Engineer: The target is a restriction endonuclease domain-containing protein from unclassified Gemmatimonadota: MSYVLKLRDVIVGRSDLAQRDADRRTAHGAFRPGLGWELVEPIFALLPVGDVDASDEQRSRYRRARDTLALVLYAPNGALVETSRIDITPDAASSTGLTLDVGIVDETFWRR

The starting binder is a nanobody, numbered sequentially along its chain: EVQLVESGGGLVQAGGSLRLSCVASGIPLASVGAAWYRQPPGNERDWVATIGLRLPAYADSVKGRFTVSRDNAKNTLYLQMNSLEPEDTATYYCWDDDEDIWGQGTLVTVSS

Co-folded model of the target and the binder:
């Protein structure tokens, strides 16, 4: 089962979001880039990789750019999933080298 | 140094109101992932409300009674709590999703 991340009509990539933290209402999983990944990759590269500390200005610049993208997450059945934050980061432990990390405010996602 | 400091808690009678504040220092408070949680005595921490990109999101138990908001100029997240019930008794925490940091909490006690 795959969740689909889109920029408008363009698939940016997919993830199973298999790791869930109900306490923080966050989920993450390996991110599999789609054809649209190249459209957004420069934004997710704004935060330095491997730095111990990014400056306050670097963090703010990244977060503004990230939030302006207005990416949309869809469940495997095609329903929109309401999110509060979407990050895509390098992760050597991920099978694809990338992790999708999302804050999810959609109560349907958390109900089981 | 990055800190979140909650205030505004106290003792209030059932049916009453309180307004909680969370002031962030050292970084801008998350624009879309800043949230309120609460931990009732002897229980696990529960999600209450999140500032969202388009609209705030609320736990079912507080919908219609609580309103989350923020003041960017003061770098402050608010929780307006109306029609308080004894079940709302808890330590209320502010959480910044981007930094994954919590405040120390402010105690709200609602008496019968």
């Amino acid at each position: 089962m795959s969740y689909v991340l889109k920029l408008r009509d363009v698939i940016v990539g997919r993830s199973d979001l298999a790791q869930r933290d109900a306490d923080r209402r966050t989920a993450h999983g390996a991110f599999r880039p789609g054809l649209g990944w190249e459209l957004v990759e420069p934004i997710f590269a704004l935060l330095p990789v491997g730095d111990v500390d990014a400056s306050d200005e670097q963090r703010s610049r990244y977060r503004r750019a990230r939030d302006t993208l207005a990416l949309v997450l869809y469940a495997p059945n095609g329903a929109l999933v309401e999110t509060s934050r979407i990050d895509i980061t390098p992760d050597a432990a991920s099978s694809t080298g990338l992790t999708l990390d999302v804050g999810i405010v959609d109560e349907t996602f958390w109900r089981r | 140094e990055v800190q979140l400091v909650e205030s505004g808690g106290g003792l209030v009678q059932a049916g009453g109101s309180l307004r909680l504040s969370c002031v962030a220092s050292g970084i801008p408070l998350a624009s879309v992932g800043a949230a309120w949680y609460r931990q009732p005595p002897g229980n696990e921490r529960d999600w209450v409300a999140t500032i969202g990109l388009r609209l705030p999101a609320y736990a079912d138990s507080v919908k219609g009674r609580f309103t989350v908001s923020r003041d960017n100029a003061k770098n402050t997240l608010y929780l307006q709590m109306n029609s308080l019930e004894p079940e709302d008794t808890a330590t209320y925490y502010c959480w910044d999703d981007d930094e994954d940091i919590w405040g120390q909490g402010t105690l709200v006690t609602v008496s019968s």

What does the site look like?

Analyst: It is rich in arginine. The target presents Arg59, Arg63, Arg66 and Asp67 on a helical stretch, Arg25, Ser84 and Arg85 on strands, and Arg24, Glu82 and Val105 in loops. The binder meets several arginines with acidic CDR3 residues, while CDR1 reaches target Asp67 and CDR2 reaches target Glu82 and Val105. All structures and binding changes here are predictions, not measurements.

Engineer: What happens to affinity when Val32Leu/Gly33Ala/Asp97Phe/Glu99Asn is introduced into the binder?

Analyst: Predicted affinity falls sharply, and the candidate cannot be placed reliably. Binder Asp97 forms a salt bridge with target Arg85, and binder Glu99 with target Arg59 and Arg63. Removing those charges probably hurts, though the larger CDR1 side chains may contribute.

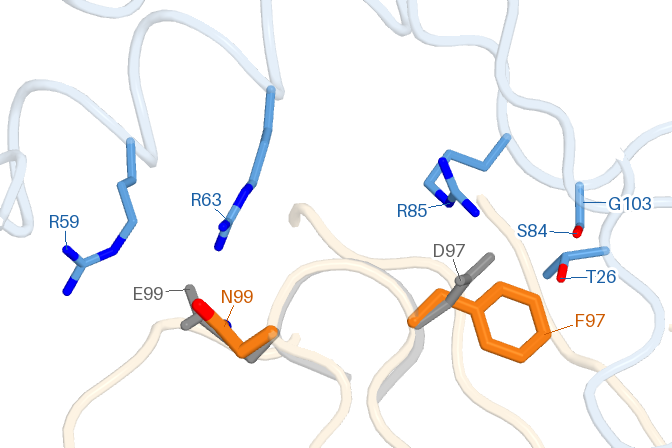
Asp97Phe/Glu99Asn is overlaid on the earlier pose, with old side chains gray, new ones orange, and target residues including Arg59, Arg63 and Arg85 blue. The close-ups each come from a single predicted structure, whose polar contacts are dashed; the description keeps to bonds found in a majority of the models.

Engineer: Tell me whether Ser31Met/Thr50Val/Glu99Arg gains or loses affinity.

Analyst: It loses a great deal of predicted affinity, with no dependable pose. The new arginine would face target Arg59 and Arg63, plausibly turning attraction into repulsion. The binder also gives up the serine that hydrogen-bonds to target Asp67 and alters the residue against target Val105.

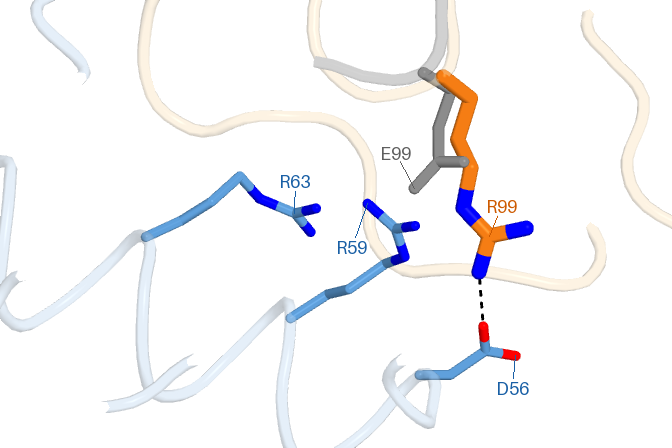
Glu99Arg is shown with target Asp56, Arg59 and Arg63.

Engineer: After Arg54Leu, does the nanobody bind more or less avidly?

Analyst: Much less avidly, the prediction suggests, and its placement becomes uncertain. Arg54 in CDR2 forms a salt bridge with target Glu82, which leucine cannot do. That pairing appears to help hold the starting pose.

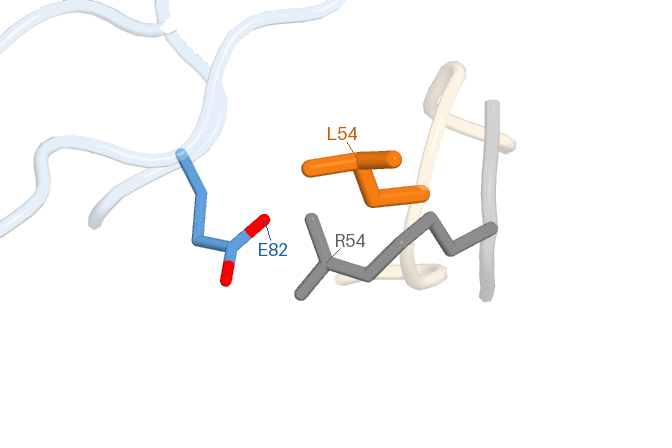
Arg54Leu is shown with target Glu82.

Engineer: Would swapping the baseline for the Gly26Arg candidate improve our hit?

Analyst: Yes, it is a predicted improvement and becomes the baseline. This CDR1 position only grazes target Asp56, before and after. A positive charge near that acid might help, but the contacts do not explain the gain.

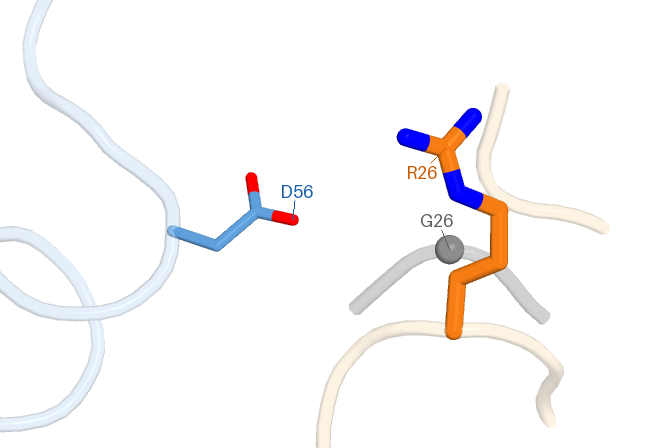
Gly26Arg is shown with target Asp56.

Engineer: Compare Ser31Asn/Ala57Tyr/Asp98Val with the baseline: which binds more tightly?

Analyst: The baseline, by a wide predicted margin; the candidate has no convincing pose. Valine cannot reproduce binder Asp98's salt bridges to target Arg63 and Arg66. That is a plausible cause, but the binder also adds bulk beside target Asp67 and Val105.

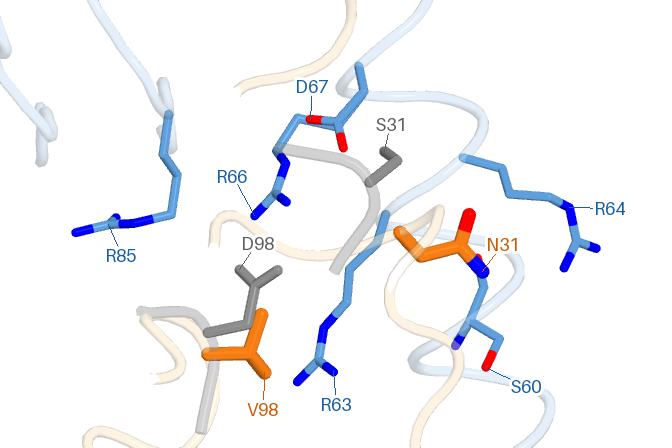
Asp98Val/Ser31Asn is overlaid on the earlier pose near target Arg63, Arg66 and Asp67.

Engineer: What happens to affinity with Val32Leu/Asp97Phe/Asp100Asn?

Analyst: Computed affinity falls steeply, and the pose is unresolved. The binder loses the acids paired with target Arg85 and Arg24 and enlarges the valine resting against target Asp67 and Ser84. Lost attraction, crowding or both could be responsible.

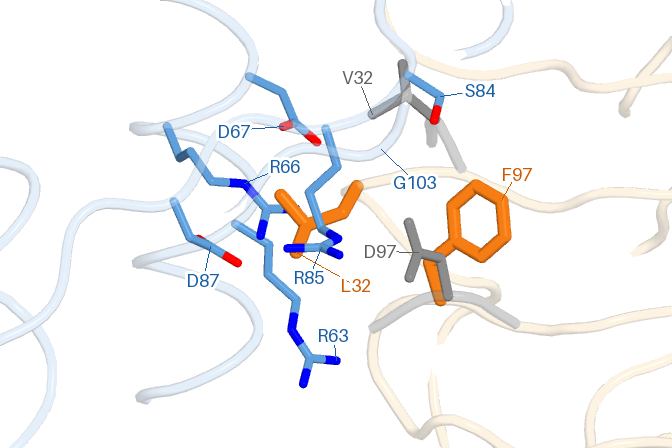
Asp97Phe/Val32Leu is overlaid on the earlier pose near target Asp67, Ser84 and Arg85.

Engineer: Does Ile27Leu/Leu53Val/Asp100Pro gain or lose affinity?

Analyst: It loses heavily in the prediction. Binder Leu27 still touches target Asp56, and binder Val53 keeps the backbone hydrogen bond to target Thr83. The proline, however, forfeits the salt bridge and packing with target Arg24 and may constrain CDR3. A new backbone hydrogen bond from binder Asp98 to target Arg63 apparently cannot compensate.

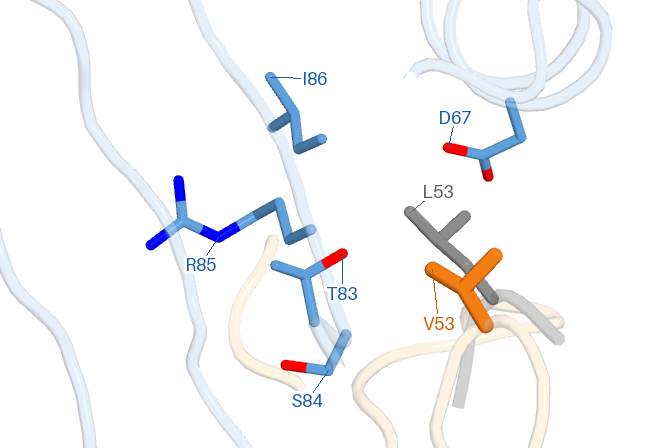
Leu53Val is shown with target Asp67, Thr83 and Ser84.

Engineer: After Ile27Met/Pro28Ser/Leu53Phe/Trp95Glu, is binding more or less avid?

Analyst: Far less avid, as modelled, with no trustworthy placement. Binder Trp95 lies against target Arg24, and glutamate removes that broad aromatic surface. Phenylalanine may also fit poorly where binder Leu53 meets target Asp67 and Ser84. Neither effect can be separated from the CDR1 substitutions.

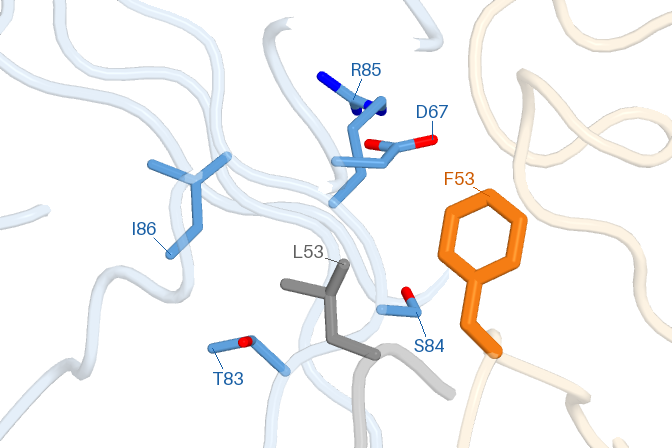
Leu53Phe is overlaid on the earlier pose near target Asp67, Thr83 and Ser84.

Engineer: Which binds more tightly, Arg26Asp/Ile27Met/Gly33Arg or the baseline?

Analyst: The baseline is predicted to bind much more tightly. Binder Arg33 gains a salt bridge to target Asp67 and contacts target Ser84 and Arg85, but lies near the like charge of target Arg66. Binder Met27 preserves the packing on target Asp56, while position 26 trades its favorable arginine for an acid. The charge penalties may outweigh the new contacts.

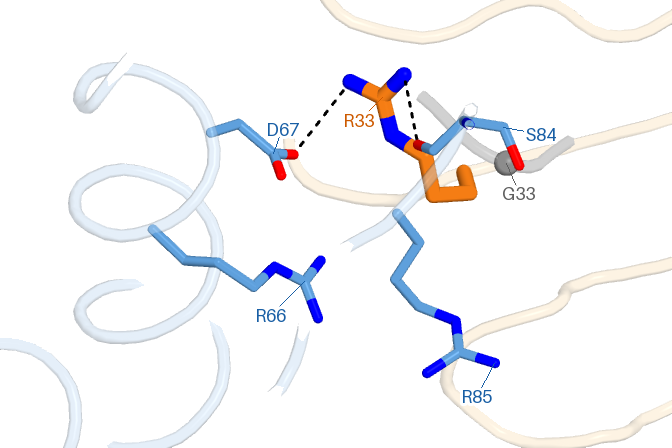
Gly33Arg is shown with target Arg66, Asp67, Ser84 and Arg85.

Engineer: Would moving to Thr50Arg/Asp98Asn/Glu99Tyr/Asp100Ser improve our hit?

Analyst: No, it is a large predicted setback, without a reliable pose. CDR3 loses the acids that pair with target Arg24, Arg59, Arg63 and Arg66, probably removing much of the attraction. A long, charged side chain also replaces the threonine against hydrophobic target Val105.

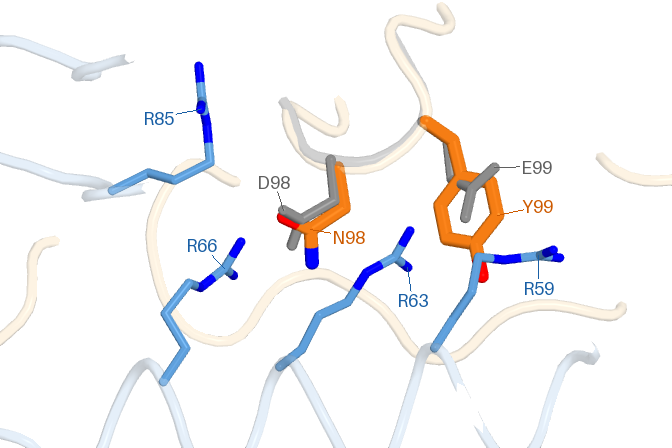
Asp98Asn/Glu99Tyr is overlaid on the earlier pose near target Arg59, Arg63 and Arg66.

Engineer: What happens to affinity when Ser31Thr/Asp97Glu is introduced?

Analyst: Predicted affinity rises greatly, and both substitutions join the baseline. Binder Glu97 keeps the salt bridge and packing with target Arg85 and adds a hydrogen bond to target Ser84, perhaps through its longer reach. Binder Thr31 lacks serine's bond to target Asp67, and binder Tyr37 loses its bond to target Arg24. Meanwhile, binder Arg54 and Asp60 pick up target Leu80 and Glu107, respectively. Neither substitution can take sole credit.

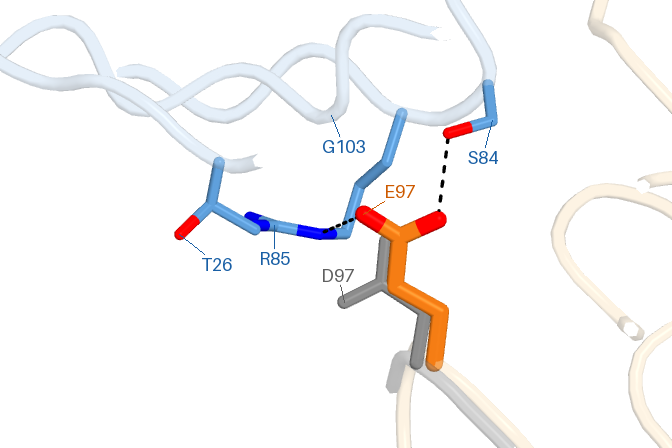
Asp97Glu is shown with target Thr26, Ser84, Arg85 and Gly103.

Engineer: Tell me whether Ala57Phe gains or loses affinity.

Analyst: It loses a lot of computed affinity. The ring keeps alanine's contact with target Val105 and extends to target Glu82, while binder Arg54 loses its packing on target Leu80. The ring may crowd that arginine, which also engages target Glu82.

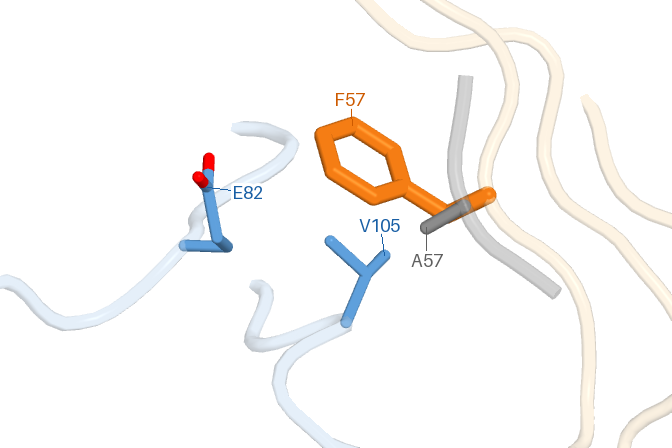
Ala57Phe is shown with target Glu82 and Val105.

Engineer: After Tyr58Trp/Glu97Asp/Asp98Glu, does it bind more or less avidly?

Analyst: Much less avidly in the prediction, despite unchanged charge. Shortening binder residue 97 drops the hydrogen bond to target Ser84, and binder Asp60 loses its backbone bond to target Glu107. Binder Glu98 retains the bridges to target Arg63 and Arg66, and position 58 stays peripheral. The placement of the acids may therefore matter as well as their charge.

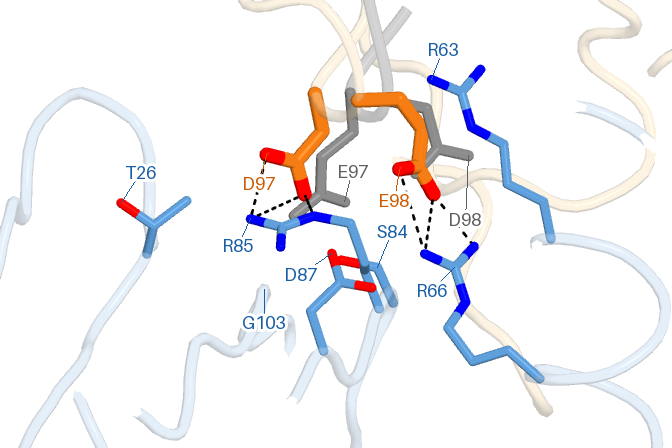
Asp98Glu/Glu97Asp is shown with target Arg63, Arg66, Ser84 and Arg85.

Engineer: Would swapping the baseline for Pro28Ser/Gly33Val/Arg54Leu/Ala57Phe improve our hit?

Analyst: Yes, predicted binding improves, and this becomes the baseline. The pose shifts: binder Val33 settles against target Ser84 and Arg85, and binder Phe57 covers target Glu82, Ser84 and Val105. Binder Thr31 now hydrogen-bonds to target Ser60 and Arg63, while binder Ile27 and Val32 leave their former partners. Binder Ser28 and Leu54 make only glancing contact, and the bridge to target Glu82 is gone.

Arg54Leu and Ala57Phe each do badly alone. Here, removing the arginine may make room for the ring, with new packing standing in for the salt bridge.

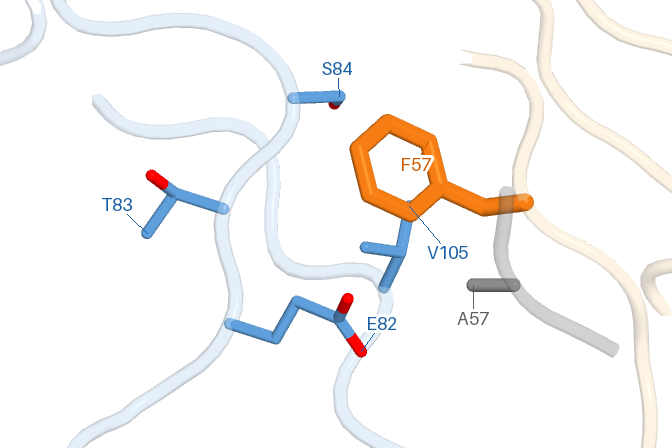
Ala57Phe is shown with target Glu82, Thr83, Ser84 and Val105.

Engineer: Compare Ala30Ser/Val32Leu with the baseline: which binds more tightly?

Analyst: The baseline, by a large computed margin. Binder position 30 has no lasting contact either way, and leucine, like valine, rests on target Arg63. However, binder Val33 loses target Arg85 and binder Phe57 loses target Ser84, suggesting that the added bulk disturbs packing elsewhere.

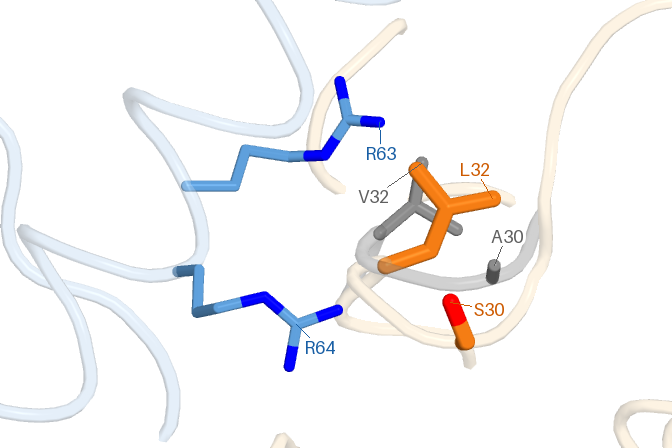
Val32Leu/Ala30Ser is shown with target Arg63 and Arg64.

Engineer: What happens to affinity with Gly52Ser/Leu54Phe/Pro56Thr?

Analyst: Predicted affinity rises, and these CDR2 substitutions carry forward. Where leucine only brushes target Asp67, binder Phe54 lies against target Asp67 and Thr68. Binder Ser52 just reaches target Ser84, and position 56 still has no stable contact. The ring's larger surface is a plausible explanation, though replacing glycine and proline could also reshape the loop.

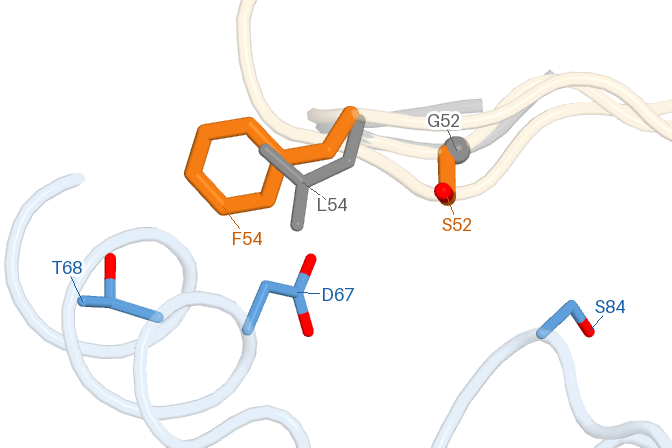
Leu54Phe/Gly52Ser is shown with target Asp67, Thr68 and Ser84.

Engineer: Does Val32Gln/Val33Asp/Phe54His gain or lose affinity?

Analyst: It suffers a large predicted loss. Binder Asp33 gains salt bridges to target Arg63 and Arg66 but abandons the packing on target Ser84 and Arg85. Binder Gln32 only skims the helix, His54 makes no steady contact, and Thr31 trades its side-chain hydrogen bonds for backbone bonding. Extra charge pairing seems a poor replacement for that close fit.

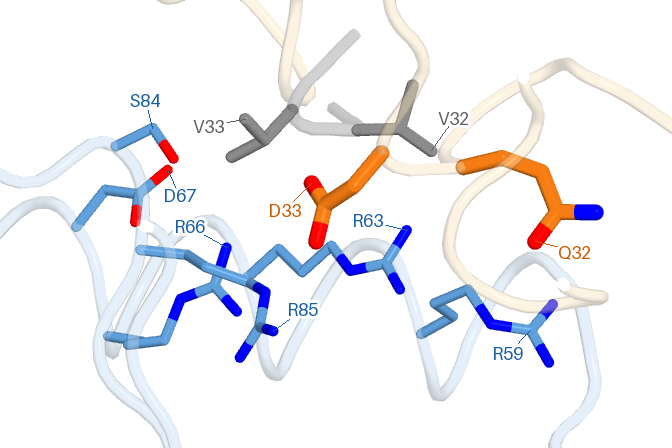
Val33Asp/Val32Gln is shown with target Arg63, Arg66, Ser84 and Arg85.

Engineer: After Ser28Asp/Leu53Val/Asp98Thr, is binding more or less avid?

Analyst: It is expected to be far less avid. Binder Thr98 loses the bridge to target Arg66, the shorter Val53 scarcely reaches target Arg64 and Asp67, and binder Asp28 finds no partner. Binder Glu99 also loses its bridges to target Arg59 and Arg63, as does binder Asp60 with target Arg111, so the disruption appears to spread.

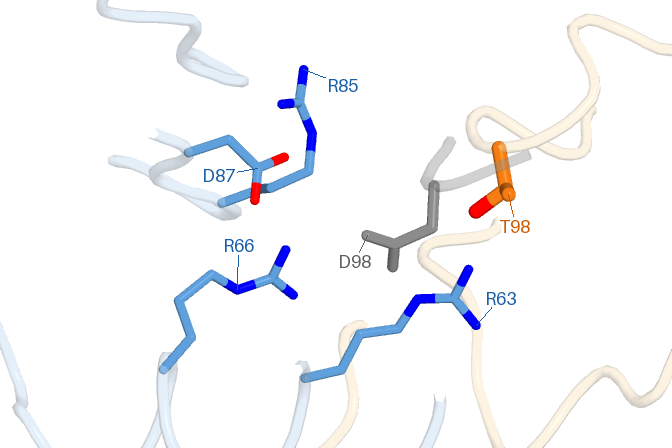
Asp98Thr is shown with target Arg63, Arg66, Arg85 and Asp87.

Engineer: Would adopting Phe57Tyr improve our hit?

Analyst: No, it is predicted to be a lateral change, so the baseline stays. Tyrosine keeps the packing on target Glu82, Ser84 and Val105 and adds a hydrogen bond to the backbone of target Thr83. Binder Asp60 loses its bridge to target Arg111, which may offset that gain.

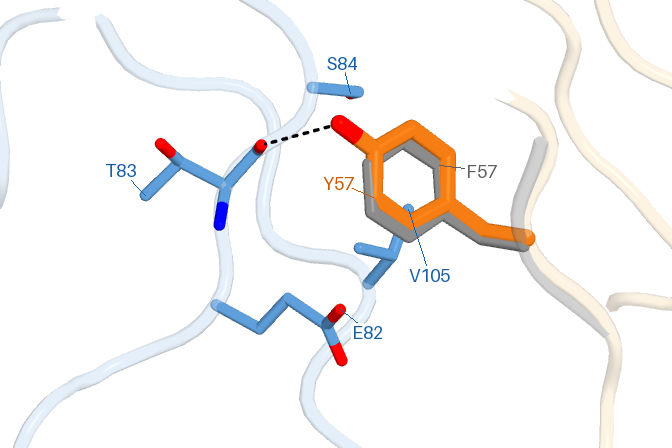
Phe57Tyr is shown with target Glu82, Thr83, Ser84 and Val105.

Engineer: Which design is best overall?

Analyst: The one carrying Gly26Arg/Pro28Ser/Ser31Thr/Gly33Val/Gly52Ser/Arg54Phe/Pro56Thr/Ala57Phe/Asp97Glu. Its predicted binding is far better than the starting design's, and its interface is modelled with confidence.

Its sequence is: EVQLVESGGGLVQAGGSLRLSCVASRISLATVVAAWYRQPPGNERDWVATISLFLTFYADSVKGRFTVSRDNAKNTLYLQMNSLEPEDTATYYCWDEDEDIWGQGTLVTVSS

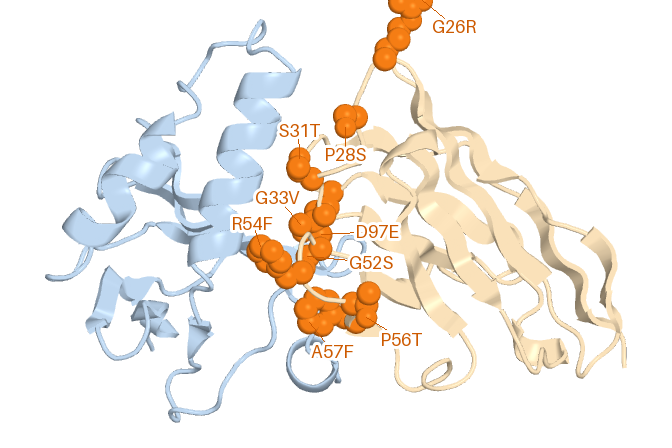
The whole final complex shows the target in pale blue and the binder in pale orange, with side chains that differ from the start as orange spheres.

Engineer: What does this target want from a binder?

Analyst: The predictions favor an acidic CDR3 with well-placed charges: Glu97 for target Arg85, Asp98 for target Arg66, Glu99 for target Arg59 and Arg63, and Asp100 for target Arg24. Binder Tyr37, Trp47 and Trp95 supply aromatic surfaces against target Arg24 and Arg25.

In CDR1, they favor compact side chains: Thr31 hydrogen-bonding to the helix, Val32 against target Arg63, and Val33 against target Ser84 and Arg85. Binder Arg26 helps at the edge, for unclear reasons. In CDR2, they favor Leu53 and Phe54 along the helix and phenylalanine or tyrosine at 57 over target Glu82 and Val105, within the shifted pose.

They disfavor candidates that strip acids from CDR3, enlarge binder position 32, put a charge at 33 or shorten Leu53, although those substitutions all come bundled with others. They also argue against treating binder positions 54 and 57 independently, since substitutions that hurt alone there can belong to a better combination.